# Mutating a nanobody against CutA

The starting design is a nanobody modelled against the divalent-cation tolerance protein CutA from a Betaproteobacteria bacterium. Every structure and outcome here is a computational prediction, with no experimental measurement behind it.

Target sequence: MARERENYMPQPTENVVIILCCAPDSATAQHLTQELLSQRLAACVNLISGIQSHYWWQGEIQSADEVLMIIKTTEDRTEALKGFVQTHHPYDTPELIVVPISAGLDAYLAWVKKETRP

Starting nanobody: QVQLQESGGGLVQAGGSLRLSCAVSGISEKIDYTYWYRQAPGKQRELVAIIHPGGRVIYADSAKGRFTISRDNTKNTVYLQMDNLKPEDTAVYYCNAVPGDNRYWGQGTQVTVSS

Structure prediction before any mutation:
């Protein structure tokens, strides 16, 4: 009888992930950063200004100056983080991707897990 | 049935002022996050100003020193005071509110600044 396997419902882990998100301007990036940190949806956010994005839009290649947000958080916070960004970002479909981490400094990863508890 | 209605747009000479209003109805509590955006023809929507639930405000660089966002919770209304208007401020201005976890938009109000 496969009792344990059939009743197991895995939950999102506290494993650290990186989220890459682009903001169209510095004020948006700073606003999202402050809110993600204050709500414990992220432990750390790096902002890289001066990036150029090139992308297809309505059959043409477009470009824009943007800010790259590198967000350190945990798997179990990602759904809430995605929901917040989707409702507070200027774009209807913002760039937001989750990247798993294969390894890191143990003390740093532990710090990220600690700071992302609600 | 949350609804947002912008008003106060119009035609104004460069250097002039306008006050936009965003009246929010259909909510049971005070206004949460509120944003003013603008969009000129052929351009992407851009941020103008933010007011947080606690009253903290953030301005885009294009608005700093000229625009003021404020809120009257007794009227469930958010305002954008626009002073020293320039032709490049010409756009449709939208308010956007996020009461609870849901995002709502107004239909926009046109601001035209002639030189």
């Amino acid at each position: 009888m496969a009792r344990e396997r059939e009743n197991y419902m895995p939950q999102p882990t506290e494993n650290v992930v990186i989220i890459l998100c682009c903001a169209p301007d510095s004020a948006t990036a700073q606003h999202l950063t402050q809110e993600l940190l204050s709500q414990r949806l992220a432990a750390c956010v790096n902002l890289i200004s001066g990036i150029q994005s090139h992308y297809w839009w309505q059959g043409e290649i477009q470009s824009a100056d943007e800010v790259l947000m590198i967000i350190k958080t945990t798997e179990d916070r990602t759904e809430a983080l995605k929901g917040f960004v989707q409702t507070h970002h200027p774009y209807d479909t913002p760039e937001l991707i989750v990247v798993p981490i294969s390894a890191g400094l143990d003390a740093y990863l532990a710090w990220v897990k600690k700071e992302t508890r609600p | 049935q949350v609804q947002l209605q912008e008003s106060g747009g119009g035609l104004v000479q460069a250097g002039g002022s306008l006050r936009l209003s965003c009246a929010v109805s259909g909510i049971s509590e005070k206004i949460d996050y509120t944003y003013w955006y603008r969009q000129a023809p052929g351009k992407q929507r851009e941020l103008v100003a933010i007011i947080h639930p606690g009253g903290r405000v953030i301005y885009a660089d294009s608005a700093k020193g000229r625009f003021t966002i404020s809120r009257d919770n007794t009227k469930n209304t958010v305002y954008l005071q626009m002073d020293n208007l320039k032709p490049e401020d010409t756009a449709v201005y939208y308010c956007n509110a996020v009461p609870g976890d849901n995002r709502y938009w107004g239909q926009g109000t046109q601001v035209t600044v002639s030189s």

Numbering runs sequentially along each chain, without an antibody scheme. Target residues are marked as such; all others are the binder's.

CDR1 and CDR2 gather around target H31 and E35, both helical residues. CDR3 meets a helix end at target Q86, T87 and H88, while the framework reaches target A27 and the loop bearing P90 and D92. Each trial mutates the incumbent, the best design so far, and is compared with it.

## 1. Y33W and Y35D

Problem: In CDR1, Y33 packs against target H31, E35, F84 and H88 and hydrogen-bonds to target E35 and Q39. Y35 both packs against and hydrogen-bonds to target H31 and H88. What do Y33W and Y35D do?

Solution: The variant is far inferior by the score, with no reliable binding pose. Tryptophan may crowd its site, and aspartate is probably too short to reach both histidines.

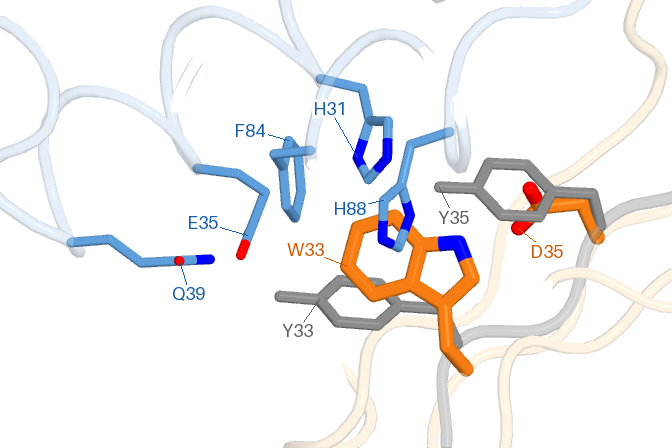
Y33W and Y35D (old side chains gray, new orange), overlaid on the earlier pose beside target H31, E35 and H88 (blue). The close-ups each come from a single predicted structure, whose polar contacts are dashed; the description keeps to bonds found in a majority of the models.

## 2. Y33F and R56H

Problem: Y33 hydrogen-bonds through its hydroxyl, and R56 in CDR2 forms a salt bridge with target E35. How do Y33F and R56H fare?

Solution: By the score, they are inferior. F33 still lies against target H31, E35 and H88 but loses the hydrogen bonds and target F84. H56 only grazes target Q34. The ring seems sufficient to hold the pose, though both polar links to target E35 are gone.

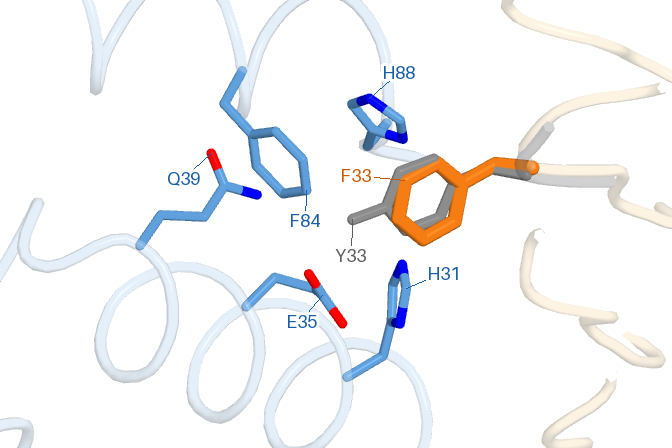
Y33F with target H31, E35, Q39 and H88.

## 3. Y35F and I50V

Problem: Y35 hydrogen-bonds to target H31 and H88, while I50 in CDR2 rests against target H31. What follows from Y35F with I50V?

Solution: The pair is far inferior by the score, and its placement is uncertain. Phenylalanine cannot make the tyrosine's hydrogen bonds, a plausible cause, although valine also removes a little packing surface.

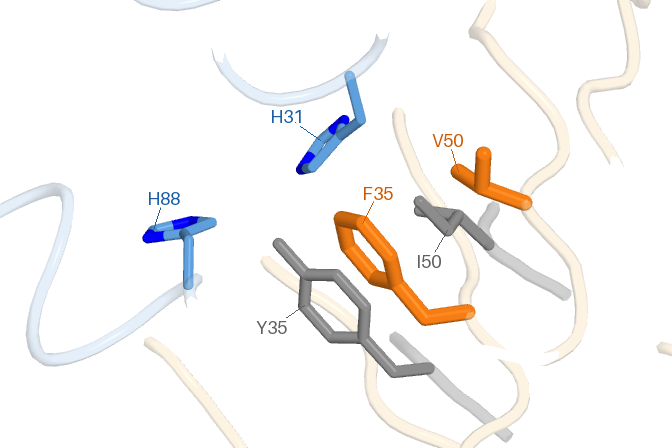
Y35F and I50V near target H31 and H88.

## 4. R56T and R103K

Problem: R56 pairs with target E35. In CDR3, R103 hydrogen-bonds to the backbone of target Q86, T87 and H89 and packs against target T87 and H88. How do R56T and R103K compare?

Solution: This design is inferior by the score. T56 finds no lasting contact, and K103 keeps only packing with target T87 and the bond to target H89. V98 gains target T87, but H52 loses target E35 and Y33 loses its bond to target Q39. Either thinned network could explain the decline.

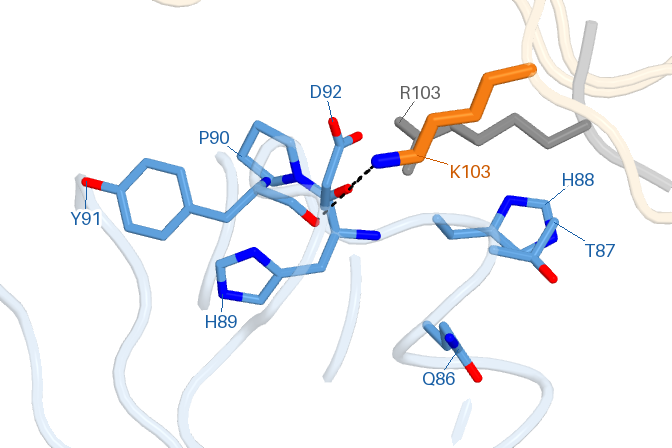
R103K beside target Q86, T87, H88 and H89.

## 5. Y33T and Y35K

Problem: Both CDR1 tyrosines lie against target H31 and H88. What happens with Y33T and Y35K?

Solution: No dependable pose emerges, and the variant is far inferior by the score. Short threonine and flexible lysine probably cannot replace two flat rings against the histidines.

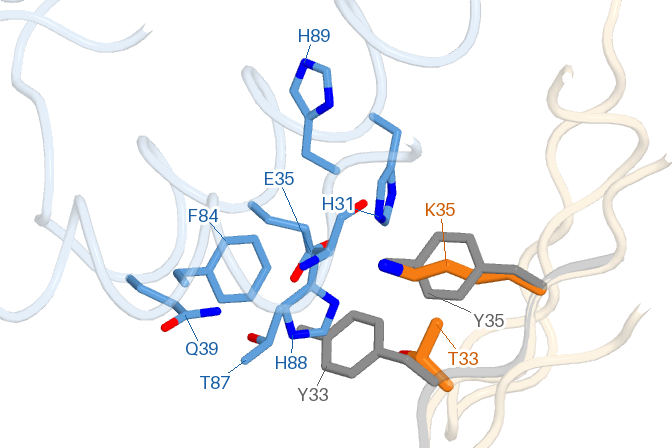
Y33T and Y35K superimposed on the earlier pose, with target H31, E35 and H88.

## 6. Y33H and D101Q

Problem: Y33 bonds to target E35 and Q39, whereas D101 in CDR3 merely brushes target T87. What is the effect of Y33H and D101Q?

Solution: The score places the variant far below the incumbent, and its pose is unresolved. Histidine's smaller, more polar ring may fill the site poorly, though D101Q could contribute.

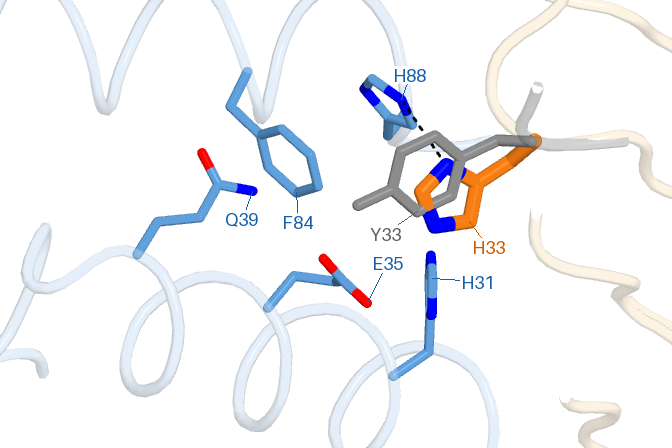
Y33H near target H31, E35, Q39 and H88.

## 7. Y33H and V98Y

Problem: Y33 and the CDR3 residue V98 both press against target H88. Where do Y33H and V98Y leave the design?

Solution: They leave it far inferior by the score, without a credible pose. Tyrosine may be too bulky for the valine's space, but Y33H alone might account for the loss.

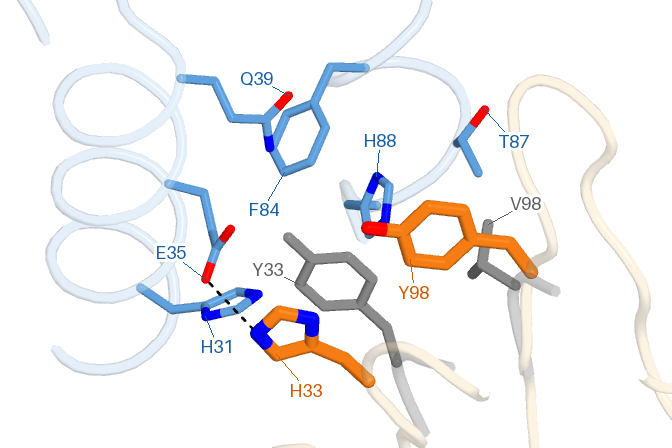
Y33H and V98Y around target H31, T87 and H88.

## 8. Y35F and I58V

Problem: Y35 hydrogen-bonds to target H31 and H88, and I58 in CDR2 packs against target H31. What comes of Y35F with I58V?

Solution: The result is far inferior by the score and cannot be placed with confidence. Y35F has now lost the pose with different mild partners, which points to the missing hydroxyl without isolating it.

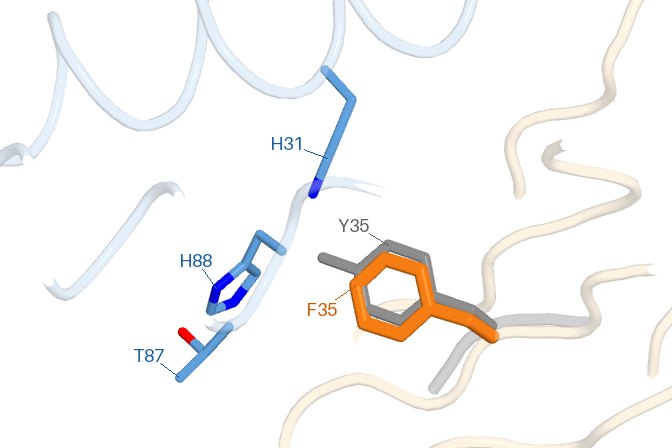
Y35F beside target H31, T87 and H88.

## 9. Y33N and V98S

Problem: Y33 spans target H31, E35, F84 and H88, and V98 adds packing at target H88. How do Y33N and V98S perform?

Solution: By the score they are far inferior, and the model settles on no pose. Both replacements are small and polar, probably leaving target H88 poorly covered.

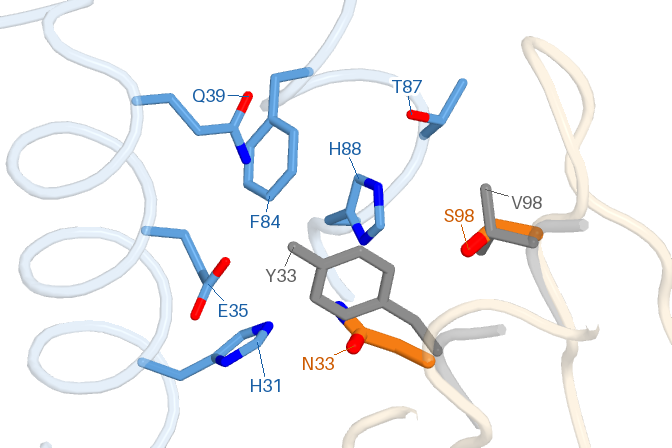
Y33N and V98S mapped onto the earlier pose, with target H31, E35 and H88.

## 10. Y33W and Y35Q

Problem: Y33 and Y35 combine ring packing with hydrogen bonding around target H31, E35 and H88. What do Y33W and Y35Q bring?

Solution: A far inferior design results, by the score, with no trustworthy pose. Both new side chains can hydrogen-bond, so the tyrosines' shape and reach probably matter too.

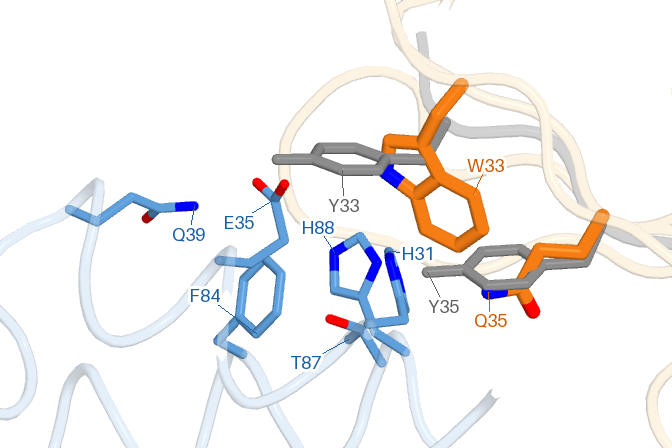
Y33W and Y35Q set on the earlier pose near target H31, E35 and H88.

## 11. Y33H and Y59D

Problem: Y33 sits centrally against target H31, E35 and H88, while Y59 in CDR2 just skims target A27. How does Y33H fare with Y59D?

Solution: The variant lacks a reliable pose and is far inferior by the score. Y33H is the shared suspect across trials 6, 7 and 11, although Y59D might also disturb the nanobody's own packing.

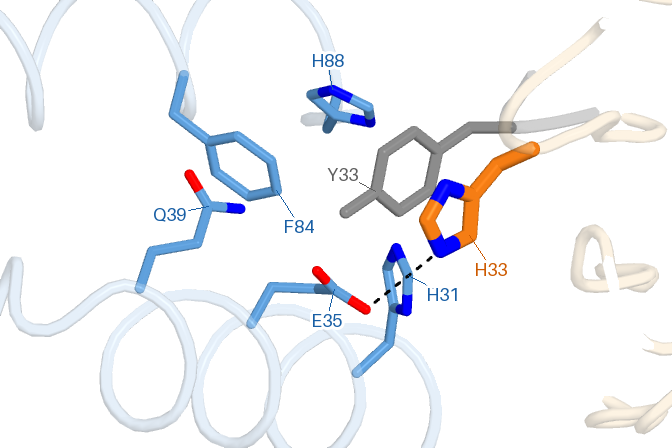
Y33H with target H31, E35, F84 and H88.

## 12. Y33R and R56S

Problem: Y33 hydrogen-bonds to target E35, and R56 forms a salt bridge with it. What happens under Y33R and R56S?

Solution: The design is far inferior by the score, its pose undetermined. Arginine at 33 could in principle pair with the glutamate, but apparently does not make up for the lost ring and original salt bridge.

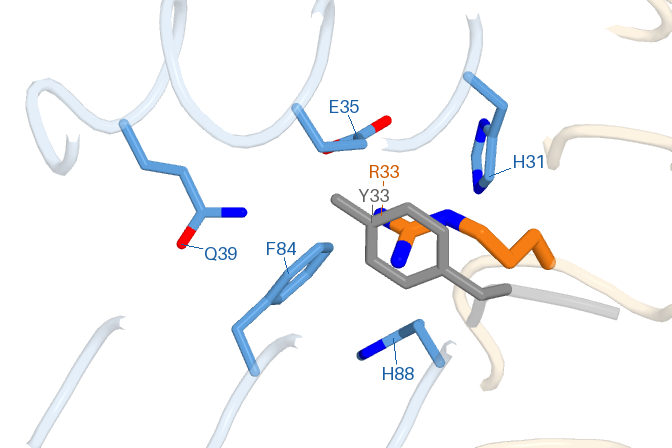
Y33R near target H31, E35 and Q39.

## 13. I58E and R103K

Problem: I58 packs against target H31, and R103 bonds to the backbone of target Q86, T87 and H89. What do I58E and R103K yield?

Solution: The variant is superior by the score and becomes the incumbent. E58 makes only faint contact with target H31. K103 packs against target T87 and bonds to the backbone of target Q86, H89 and Y91; its positive tip should suit the carbonyls exposed at a helix end.

Framework Q44 gains packing with target A64 and a bond to the backbone of target D65, and the L47 backbone bonds to target D25. Y33 loses its bond to target Q39, H52 its bond to target H31, and Y35 its packing with target H88. The binder may have shifted slightly. Neither mutation earns sole credit, particularly as R103K also appeared in trial 4.

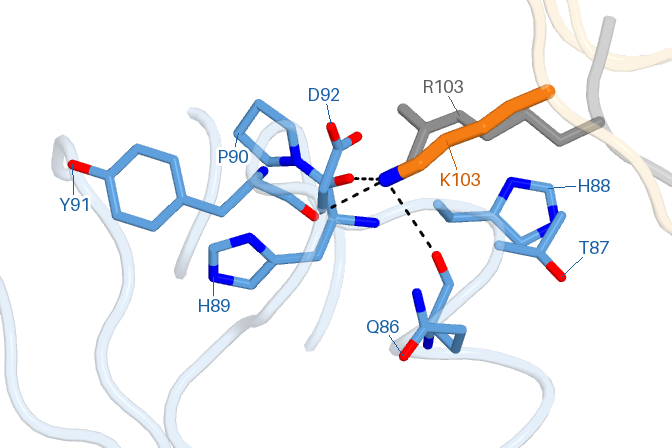
R103K among target Q86, T87, H89 and Y91.

## 14. V98N and G100P

Problem: In CDR3, V98 packs against target H88 and G100 lightly touches target T87. What is the result of V98N and G100P?

Solution: Against the new incumbent, the pair is far inferior by the score, with no convincing pose. Asparagine makes a greasy contact polar, and proline may force the loop out of shape.

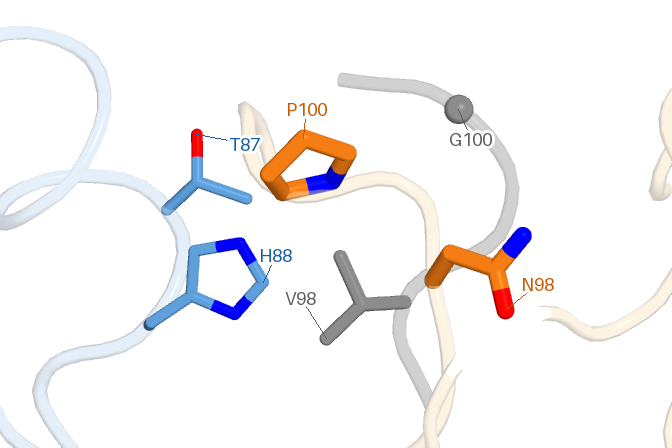
V98N and G100P overlaid on the earlier pose beside target T87 and H88.

## 15. E58T and V98Y

Problem: E58 grazes target H31, and V98 rests against target H88. How do E58T and V98Y compare?

Solution: They are far inferior by the score and leave the pose in doubt. With Y33 intact this time, crowding by tyrosine at 98 looks more plausible, though E58T remains a possible cause.

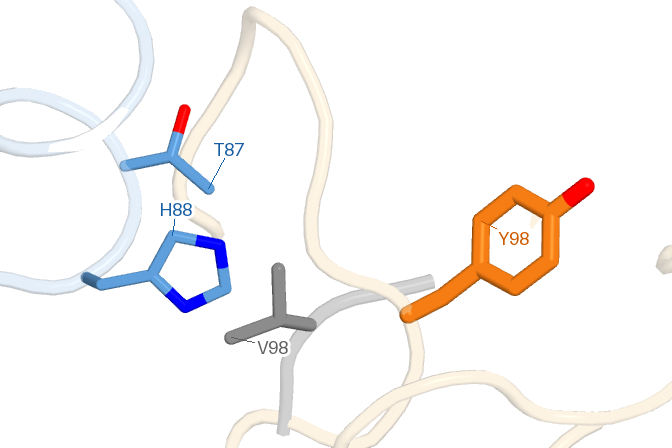
V98Y next to target T87 and H88.

## 16. I50V and H52K

Problem: In CDR2, I50 packs against target H31, while H52 now only brushes target H31 and E35. What do I50V and H52K do?

Solution: By the score, this variant is superior, and it takes over as incumbent. V50 keeps the contact with target H31. K52 packs against that histidine and forms a salt bridge with target E35, while R56 loses its own. Lysine's reach and charge plausibly suit this spot, though the mutations are not separated. That valine is tolerated here casts further suspicion on Y35F in trial 3.

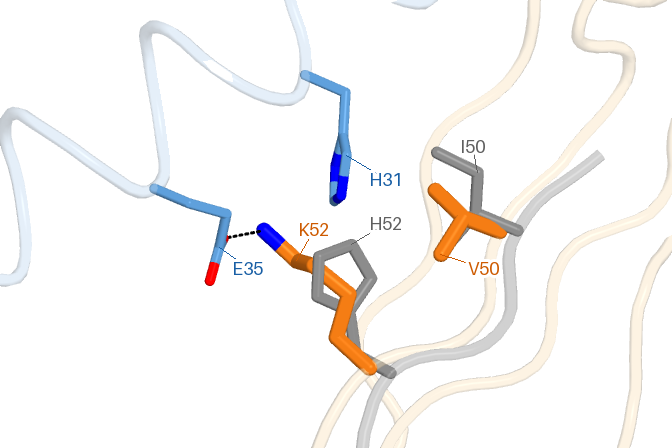
I50V and H52K with target H31 and E35.

## 17. Y33R and N102D

Problem: Y33 packs against target H31, E35 and H88 and bonds to target E35. N102 in CDR3 makes slight contact with target T87. What follows from Y33R and N102D?

Solution: The pose becomes unreliable, and the design is far inferior by the score. Arginine again seems a poor substitute for the ring, and aspartate may be unwelcome near the helix-end carbonyls.

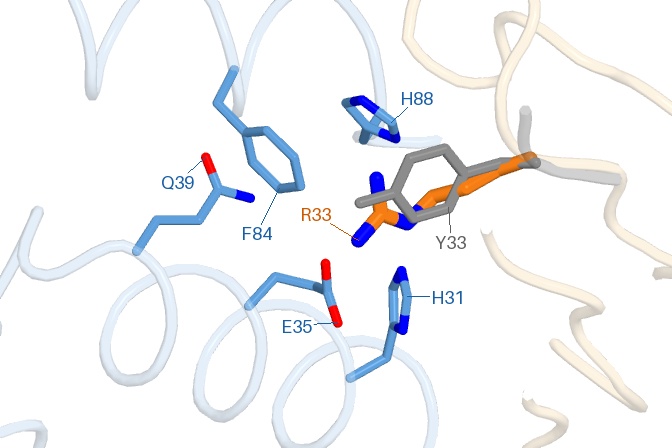
Y33R superimposed on the earlier pose near target H31, E35 and H88.

## 18. Y35P and V98L

Problem: Y35 bonds to target H31 and H88, and V98 packs against target T87 and H88. How do Y35P and V98L fare?

Solution: The score marks them far inferior, and no firm pose is found. Proline removes the hydrogen bonds and may distort the backbone, so leucine's own effect cannot be read.

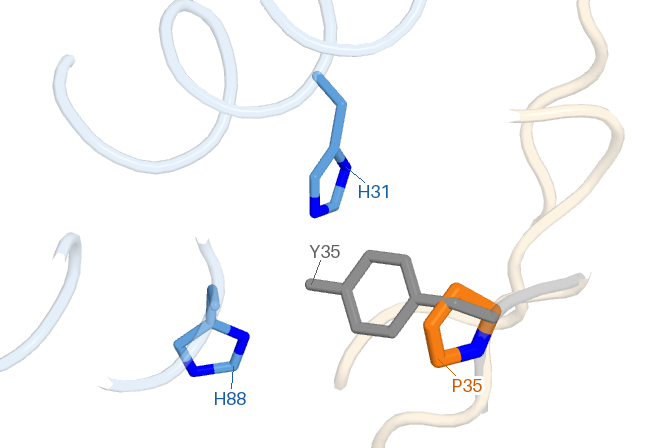
Y35P placed on the earlier pose with target H31 and H88.

## The resulting design

The best design is that of trial 16, carrying I50V, H52K, I58E and R103K. It is far superior to the start by the score, and its predicted interface is moderately confident.

Final nanobody: QVQLQESGGGLVQAGGSLRLSCAVSGISEKIDYTYWYRQAPGKQRELVAVIKPGGRVEYADSAKGRFTISRDNTKNTVYLQMDNLKPEDTAVYYCNAVPGDNKYWGQGTQVTVSS

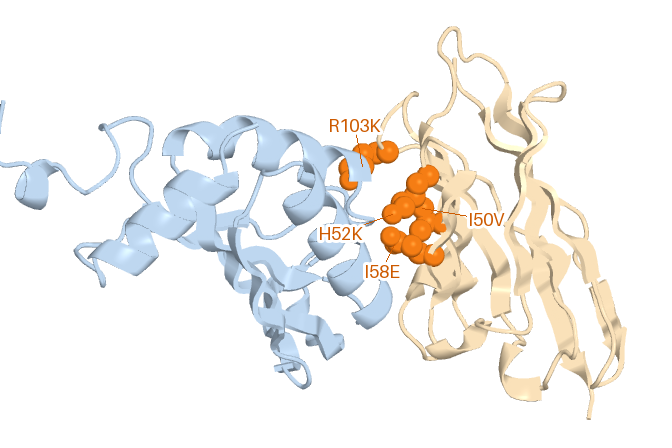
The whole final complex, with the target pale blue, the binder pale orange and side chains that differ from the start as orange spheres.

## What this target wants

The predictions favor tyrosines at binder positions 33 and 35, whose rings and hydroxyls engage target H31, E35 and H88. Only phenylalanine at 33 preserves a pose among their replacements, and that variant is still inferior. Compact valine at 98 appears to suit target T87 and H88, and valine at 50 suffices against target H31.

Positive side chains are favored at 52, facing target E35, and at 103, facing the backbone of target Q86, H89 and Y91. E58 hydrogen-bonds to target H31 in the final model but lies near the like charge of target E35, so its own value is uncertain. The framework extends the interface: Y37 and W105 cover target P90, Q44 meets target A64 and D65, and E46 and L47 meet target D25.

The predictions discourage replacing either tyrosine, putting bulky or polar residues at 98, and leaving target E35 without a positive partner. Because every mutation comes paired with another, these preferences remain inferences.